The target is the HicB-like antitoxin of toxin-antitoxin system domain-containing protein from Campylobacterota.

Target sequence: MEYIAFIHKEANSYVAVVPDLDYTSSFGNTFTEAVHNIVEACELYAEDEEILPIARSLEVLTKDEDLETNATPQLINIKIEKNVRINVMLPAGLLREVNTKAEETYHGNRSAYIQDLMQRDIAMQI

Starting minibinder sequence: SIEPFFEGAPEKYRRRAIRYLKLFLLVVRKGASLEVIRDFYESFKNEPGAPEKAVEYARKILDRLQ

In silico complex, binder last:
Amino acid sequence: MEYIAFIHKEANSYVAVVPDLDYTSSFGNTFTEAVHNIVEACELYAEDEEILPIARSLEVLTKDEDLETNATPQLINIKIEKNVRINVMLPAGLLREVNTKAEETYHGNRSAYIQDLMQRDIAMQI
Amino acid sequence: SIEPFFEGAPEKYRRRAIRYLKLFLLVVRKGASLEVIRDFYESFKNEPGAPEKAVEYARKILDRLQ
């Protein structure tokens, strides 16, 4: 998913800002480092959002008074890792046990319980 | 936990001031050089929307590092 970052120079570093992702910001010692860091910051921001804003055009964004006057626009691409709905078939008895466990330890959140189990199993491999 | 510093700040200047305070705290947390940390302190201090209490908070952090 593509957004426009604005990079400007501070005295001894670079700042990157993405207005369309709630002015998510990062810094780096070089222009390239600031771009890499803003991509990572935006991917983290996107993990917590259900719906991401539509990216505005450069023409619209250059009128933003919150941005530094001489910022350089940079097109960035962020990877979206969001929850995906899947359908599976499970034995009814197993599903009752899963629901019971989720109530005890995950506040009834079955998806969180299953995710945690899968992550732990994947992390145990090699 | 920095949002209380900006209660009552005019919306026009508030967002950029908050951004610079967050950047200052980020460079401190990442262990940037004192030169870079001072740069962001000065940038935040000079923001029109930076409340005096927030500037004093940032200054105390900087003083502990020097």

All structures and binding changes described here are computational predictions, not measurements.

The first trial introduces Y20F into helix 2 of the starting binder, which serves as the initial reference. The predicted effect is strongly negative. Binder Y20 hydrogen bonds to target H8, E10 and E68, and phenylalanine keeps the ring while removing the hydroxyl. The variant cannot be placed reliably on the target, but so small a chemical change suggests that the hydroxyl is important.

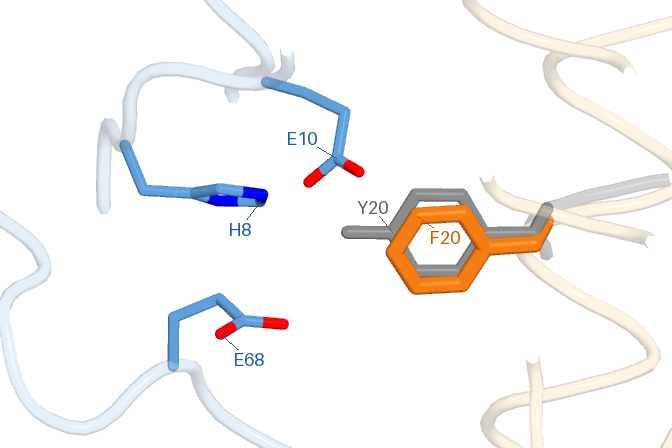
Y20F beside target H8, E10 and E68, with the old side chain in gray, the new one in orange and target residues in blue. Dashes in these pictures mark polar contacts in a single prediction; the text follows the consensus of the predictions, so the two can differ.

The second trial, Y20Q, also has a strongly negative predicted effect. Glutamine can form hydrogen bonds, yet no dependable binding mode emerges. Being shorter and more flexible than tyrosine, it probably cannot hold its polar group in the same place between target H8 and E10.

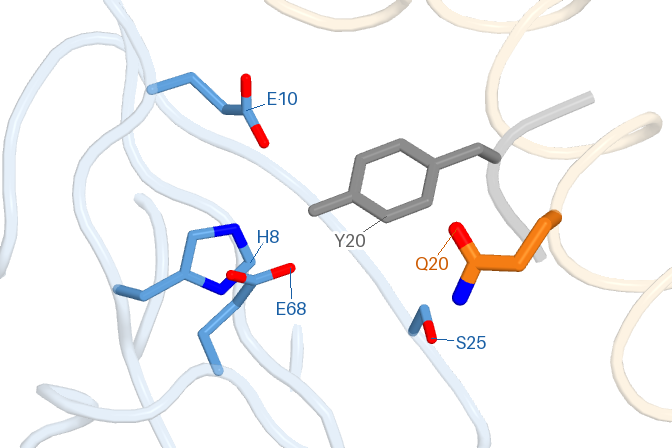
Y20Q overlaid on the reference pose, with target H8, E10, S25 and E68.

In the third trial R19F is paired with L23I, and the predicted effect is negative. In the reference, binder R19 lies against target V17 and S25 and hydrogen bonds to the backbone of D66, while binder L23 covers target V15, S25 and S26. The new contacts are uncertain, and the cost could come from losing the hydrogen bond, reshaping the packing, or both.

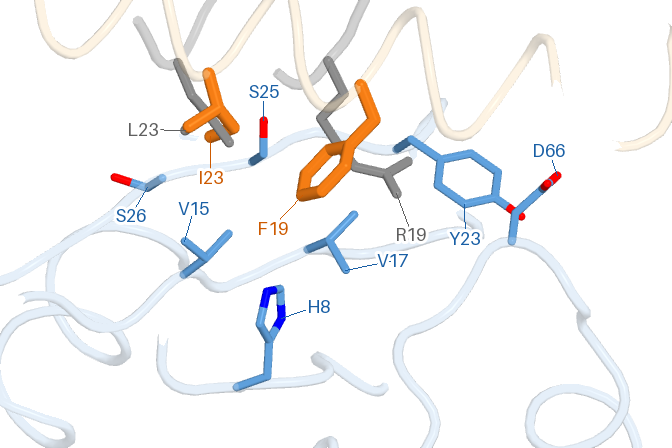
R19F and L23I with target V15, V17, S25, S26 and D66.

The fourth trial moves to helix 3 with E35R, for a large negative predicted effect. Binder E35 rests against N12 in a target loop. Arginine reverses the charge and lengthens the side chain, but the variant has no well-defined pose, and the original contact does not explain a loss of this size.

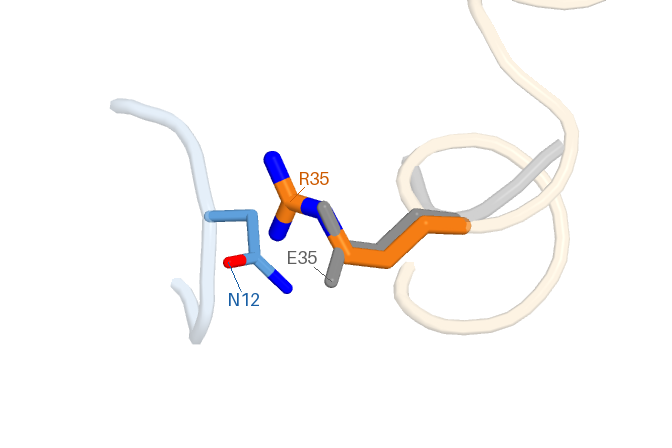
E35R superimposed on the reference pose near target N12.

For R19Y, the fifth trial, the predicted effect is strongly negative. The substitution removes the arginine that reaches across target V17 and S25 to the D66 backbone, and the position of the tyrosine is unresolved. A broad, rigid ring may fit poorly between the binder helix and the target strands, which would also be consistent with the trial containing R19F.

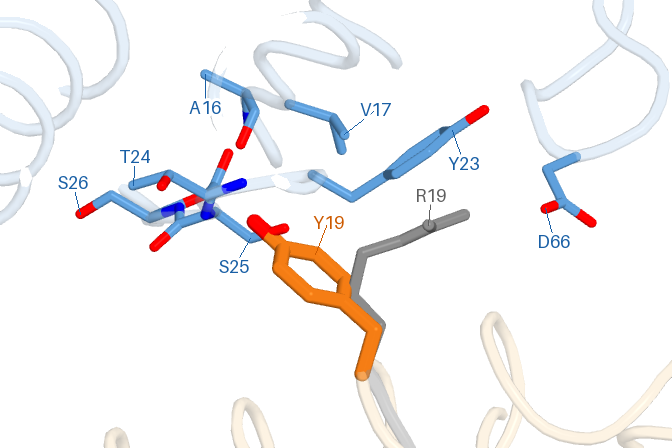
R19Y overlaid on the reference pose, with target V17, Y23, S25 and D66.

The sixth trial combines E35L and S43Y in helix 3, and together they have a strongly negative predicted effect. Before the change, binder E35 touches target N12 and binder S43 hydrogen bonds to target E10; afterwards, no contacts can be assigned with confidence. Tyrosine may crowd the space around target E10, although the loss of the binder's glutamate could equally be responsible.

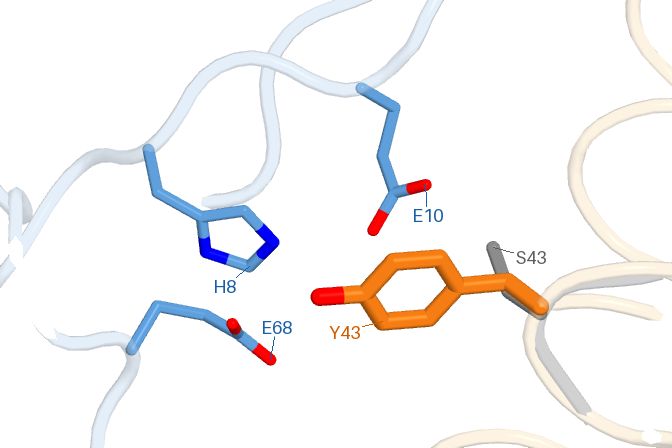
S43Y placed on the reference pose, with target H8, E10 and E68.

A negative predicted effect follows from R16H in the seventh trial. Binder R16 lies against target D66, in an acidic loop that also contains E65 and E68. The modelled complex is uncertain, but histidine is shorter and mostly uncharged at neutral pH, so it plausibly complements this loop less well.

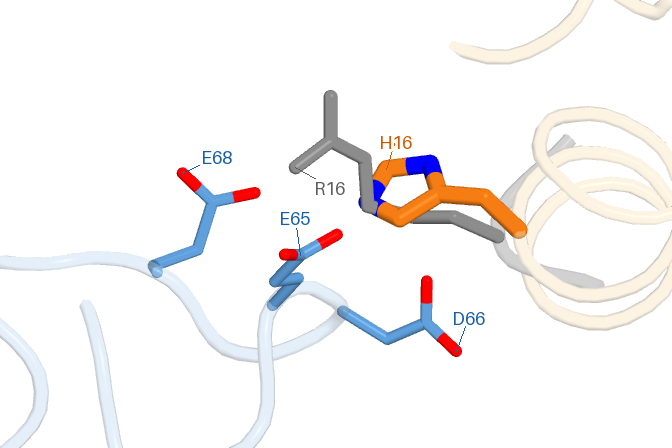
R16H beside target E65, D66 and E68.

The eighth trial tests R19I, and the predicted effect is strongly positive. The arginine's contacts with target V17, S25 and the D66 backbone give way to packing between binder I19 and target Y23. A compact hydrophobic side chain appears to suit this strand surface better than a long charged one or an aromatic ring, even at the price of a hydrogen bond. The R19I variant replaces the starting design as the reference.

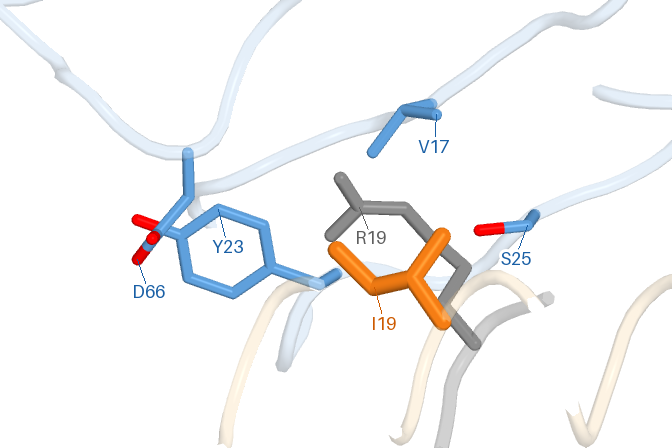
R19I with target V17, Y23, S25 and D66.

Made on this background, L23K has a strongly negative predicted effect in the ninth trial. Binder L23 sits on the target strands at V15, S25 and S26, whereas the lysine variant finds no convincing placement. The likely difficulty is the burial of a charge among residues that offer no opposite charge.

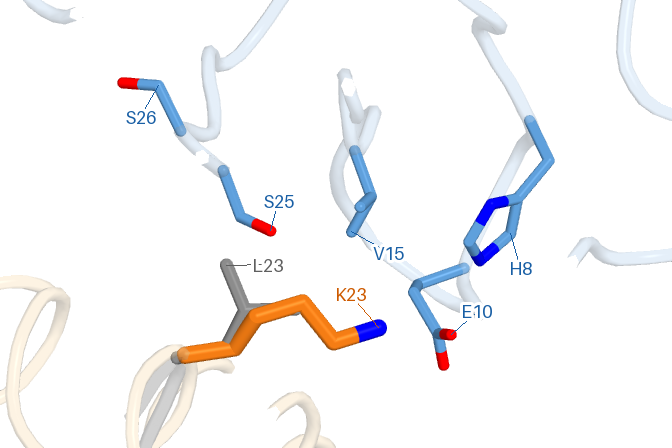
L23K overlaid on the reference pose, with target H8, E10, V15, S25 and S26.

In the tenth trial, R15F, the predicted effect is roughly neutral. Binder R15 contacts target Y23 and D66, and phenylalanine extends this patch to target V17, P19 and L67 as the binder shifts. In the new pose, binder R16 forms a salt bridge with target E10, binder I18 meets target Y23, and binder K22 hydrogen bonds to the backbone of target D22. However, binder I19 leaves target Y23, and binder Y20 loses its hydrogen bonds to target H8 and E68. The gains and losses seem to cancel, and the substitution is not kept.

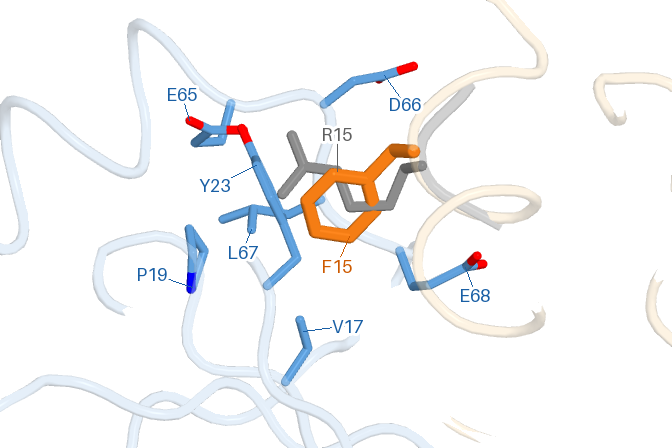
R15F with the previous binder laid onto the new pose, showing target V17, P19, Y23, D66 and L67.

The eleventh trial introduces L26Q, whose predicted effect is positive. Binder L26 simply leans on target F27; glutamine preserves that contact and adds a hydrogen bond to the backbone of target S25. The gain probably comes from this ability to pack while also engaging a main-chain polar group. L26Q joins R19I in the reference.

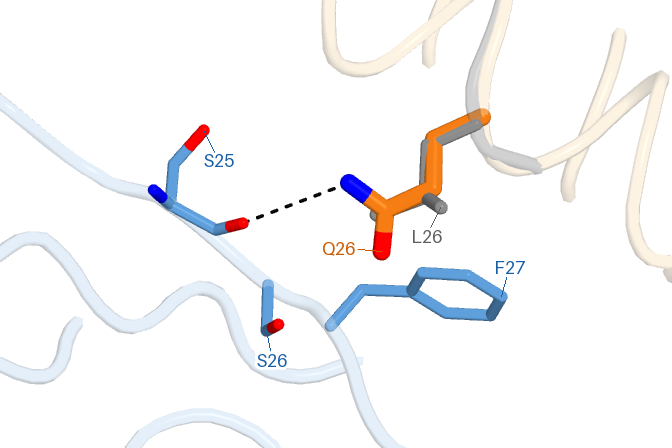
L26Q beside target S25, S26 and F27.

R15M and K30L are made together in the twelfth trial, with a strongly negative predicted effect. In the reference, binder R15 touches target Y23 and D66, and binder K30 lies along target F27. The variant's contacts cannot be established. Both substitutions remove a positive charge, which might reduce attraction to this acidic target, but their separate contributions are unknown.

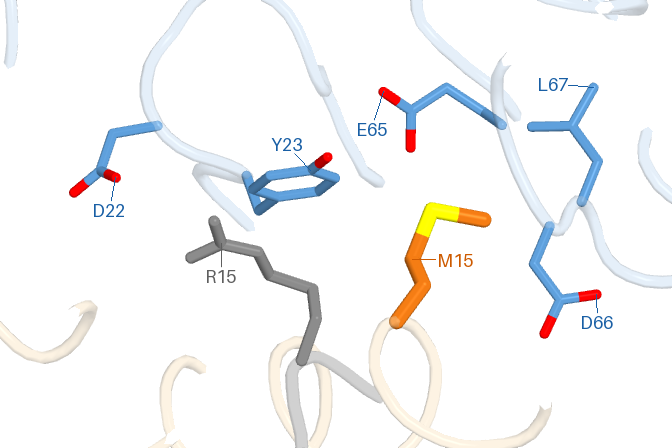
R15M with target D22, Y23, E65, D66 and L67.

The thirteenth trial repeats L23K, now in the presence of binder Q26, and the predicted effect is again strongly negative. Leucine's packing against target V15, S25 and S26 is once more exchanged for an ill-defined complex. A polar neighbour one helical turn away does not appear to make this site more tolerant of lysine.

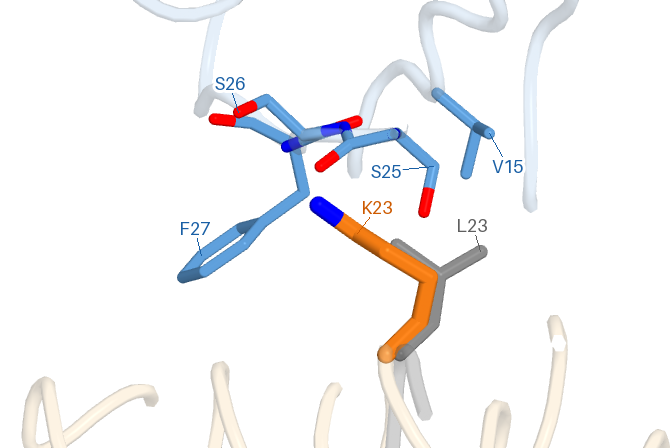
L23K superimposed on the reference pose, with target V15, S25, S26 and F27.

With V27L, the fourteenth trial gives a large negative predicted effect. Binder V27 abuts the ring of target F27, and no reliable arrangement is found for leucine. Since both side chains are hydrophobic, size or shape is the likelier cause: the longer leucine may hold the helix away from the target.

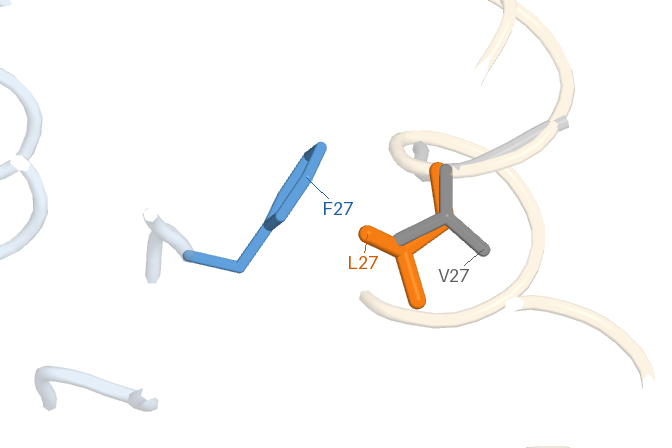
V27L overlaid on the reference pose beside target F27.

The fifteenth trial places V36Y in helix 3, and its predicted effect is strongly negative. Binder V36 only grazes target N12 and S13, and the tyrosine variant has no trustworthy pose. A light contact need not imply spare room, and the ring may collide with the target or disturb the packing of the binder's own helices.

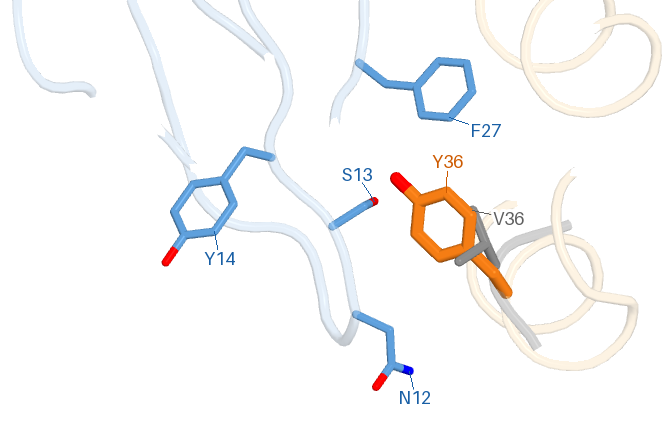
V36Y placed on the reference pose, with target N12, S13, Y14 and F27.

The predicted effect of Q26Y, the sixteenth trial, is strongly negative. Binder Q26 both touches target F27 and hydrogen bonds to the backbone of target S25, and neither interaction can be confirmed for tyrosine. Its hydroxyl probably lies too far out to reproduce the bond, and its ring may be too bulky for a site that accommodates leucine or glutamine.

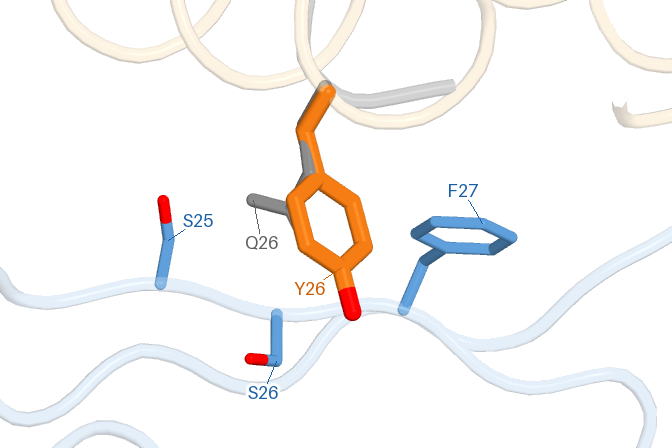
Q26Y overlaid on the reference pose, with target S25, S26 and F27.

In the seventeenth trial, R16E produces a strongly negative predicted effect. Binder R16 forms a salt bridge with target E68 in the current reference. Although the variant's geometry is uncertain, glutamate would be expected to turn that attraction into repulsion from the acidic loop. This reading agrees with the milder penalty seen earlier for the largely neutral histidine.

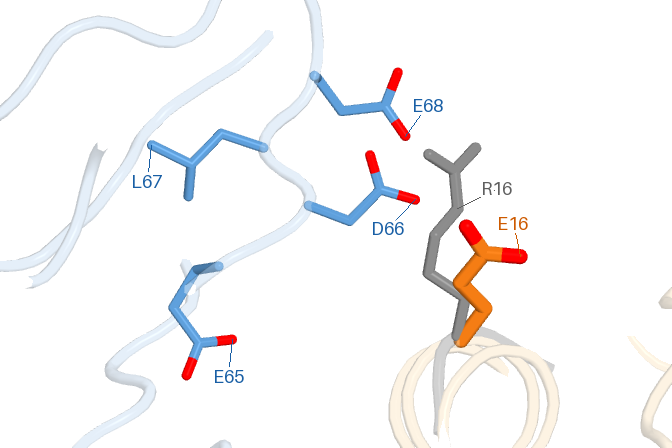
R16E beside target E65, D66, L67 and E68.

The eighteenth trial combines R16K with V27A, and the predicted effect is positive. Binder K16 retains the salt bridge to target E68 and adds packing against target D66, while binder A27 still touches target F27. Elsewhere, binder L23 gains contact with target F27, and binder V36 settles against target N12 and S13. In exchange, binder Q26 parts from target F27, and target E10 loses its packing with binder F40 and its hydrogen bond with binder S43. The smaller alanine may permit a closer approach, but neither substitution is tested alone, so the credit cannot be divided. Both are carried into the reference.

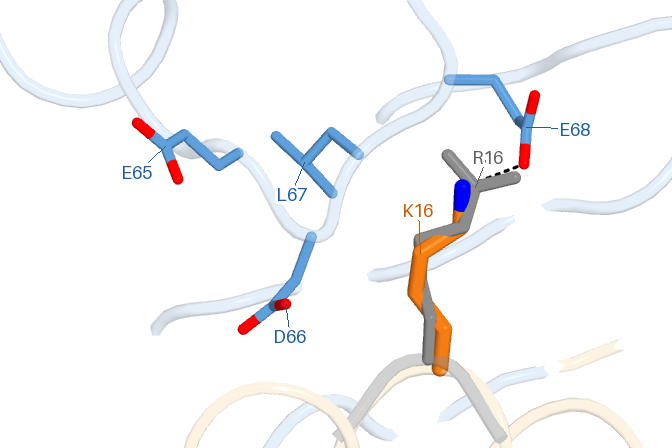
R16K beside target E65, D66, L67 and E68.

The nineteenth trial pairs I19M with K30F, for a negative predicted effect. Binder I19 by now contacts both V17 and Y23 of the target, whereas methionine keeps only the V17 contact. Binder K30 rests on target F27, but phenylalanine in its place makes no persistent contact with the target. Either loss of packing could account for the result, and the reference is retained.

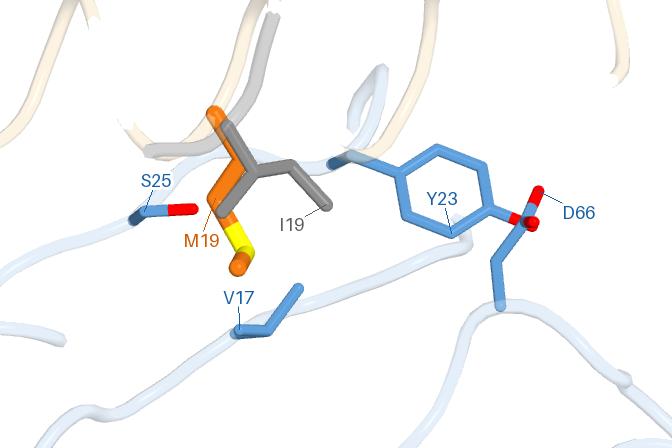
I19M with target V17, Y23, S25 and D66.

The best design of the series is therefore that of the eighteenth trial, carrying R16K, R19I, L26Q and V27A. Its interface is modelled with confidence, and the combined predicted effect relative to the start is strongly positive.

Final minibinder sequence: SIEPFFEGAPEKYRRKAIIYLKLFLQAVRKGASLEVIRDFYESFKNEPGAPEKAVEYARKILDRLQ

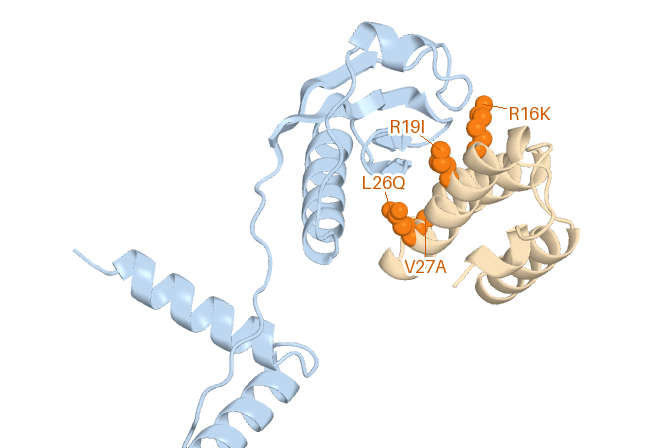
The whole final complex, with the target in pale blue, the binder in pale orange and side chains that differ from the start as orange spheres.

Taken together, the predictions favor a binder that lays helix 2 across the target strands, with compact hydrophobic residues between polar anchors. Binder position 20 is best served by tyrosine, which hydrogen bonds to target H8 and E10 and is replaced poorly by either phenylalanine or glutamine. Isoleucine at binder position 19 covers target V17 and Y23, and leucine at position 23 spans target V15, S25, S26 and F27. Glutamine at binder position 26 adds a hydrogen bond to the backbone of target S25.

Around this centre, the predictions favor a positive charge at binder position 16, facing target D66 and E68. Binder R15 forms a salt bridge with target D22 in the final model, although phenylalanine does about as well there on an earlier background. Target F27 is surrounded by binder L23, A27, K30, A32, V36 and F40, and small side chains appear preferable at binder positions 27 and 36. Helix 3 also holds the target loop at N12, through packing by binder E35 and V36 and hydrogen bonding by binder D39.

The changes to avoid, on this computed evidence, are lysine at binder position 23, an acidic residue at 16, arginine at 35, leucine at 27, and tyrosine at 19, 26 or 36. Hydrophobic replacements for binder K30 also warrant caution, although they are tested only alongside other substitutions.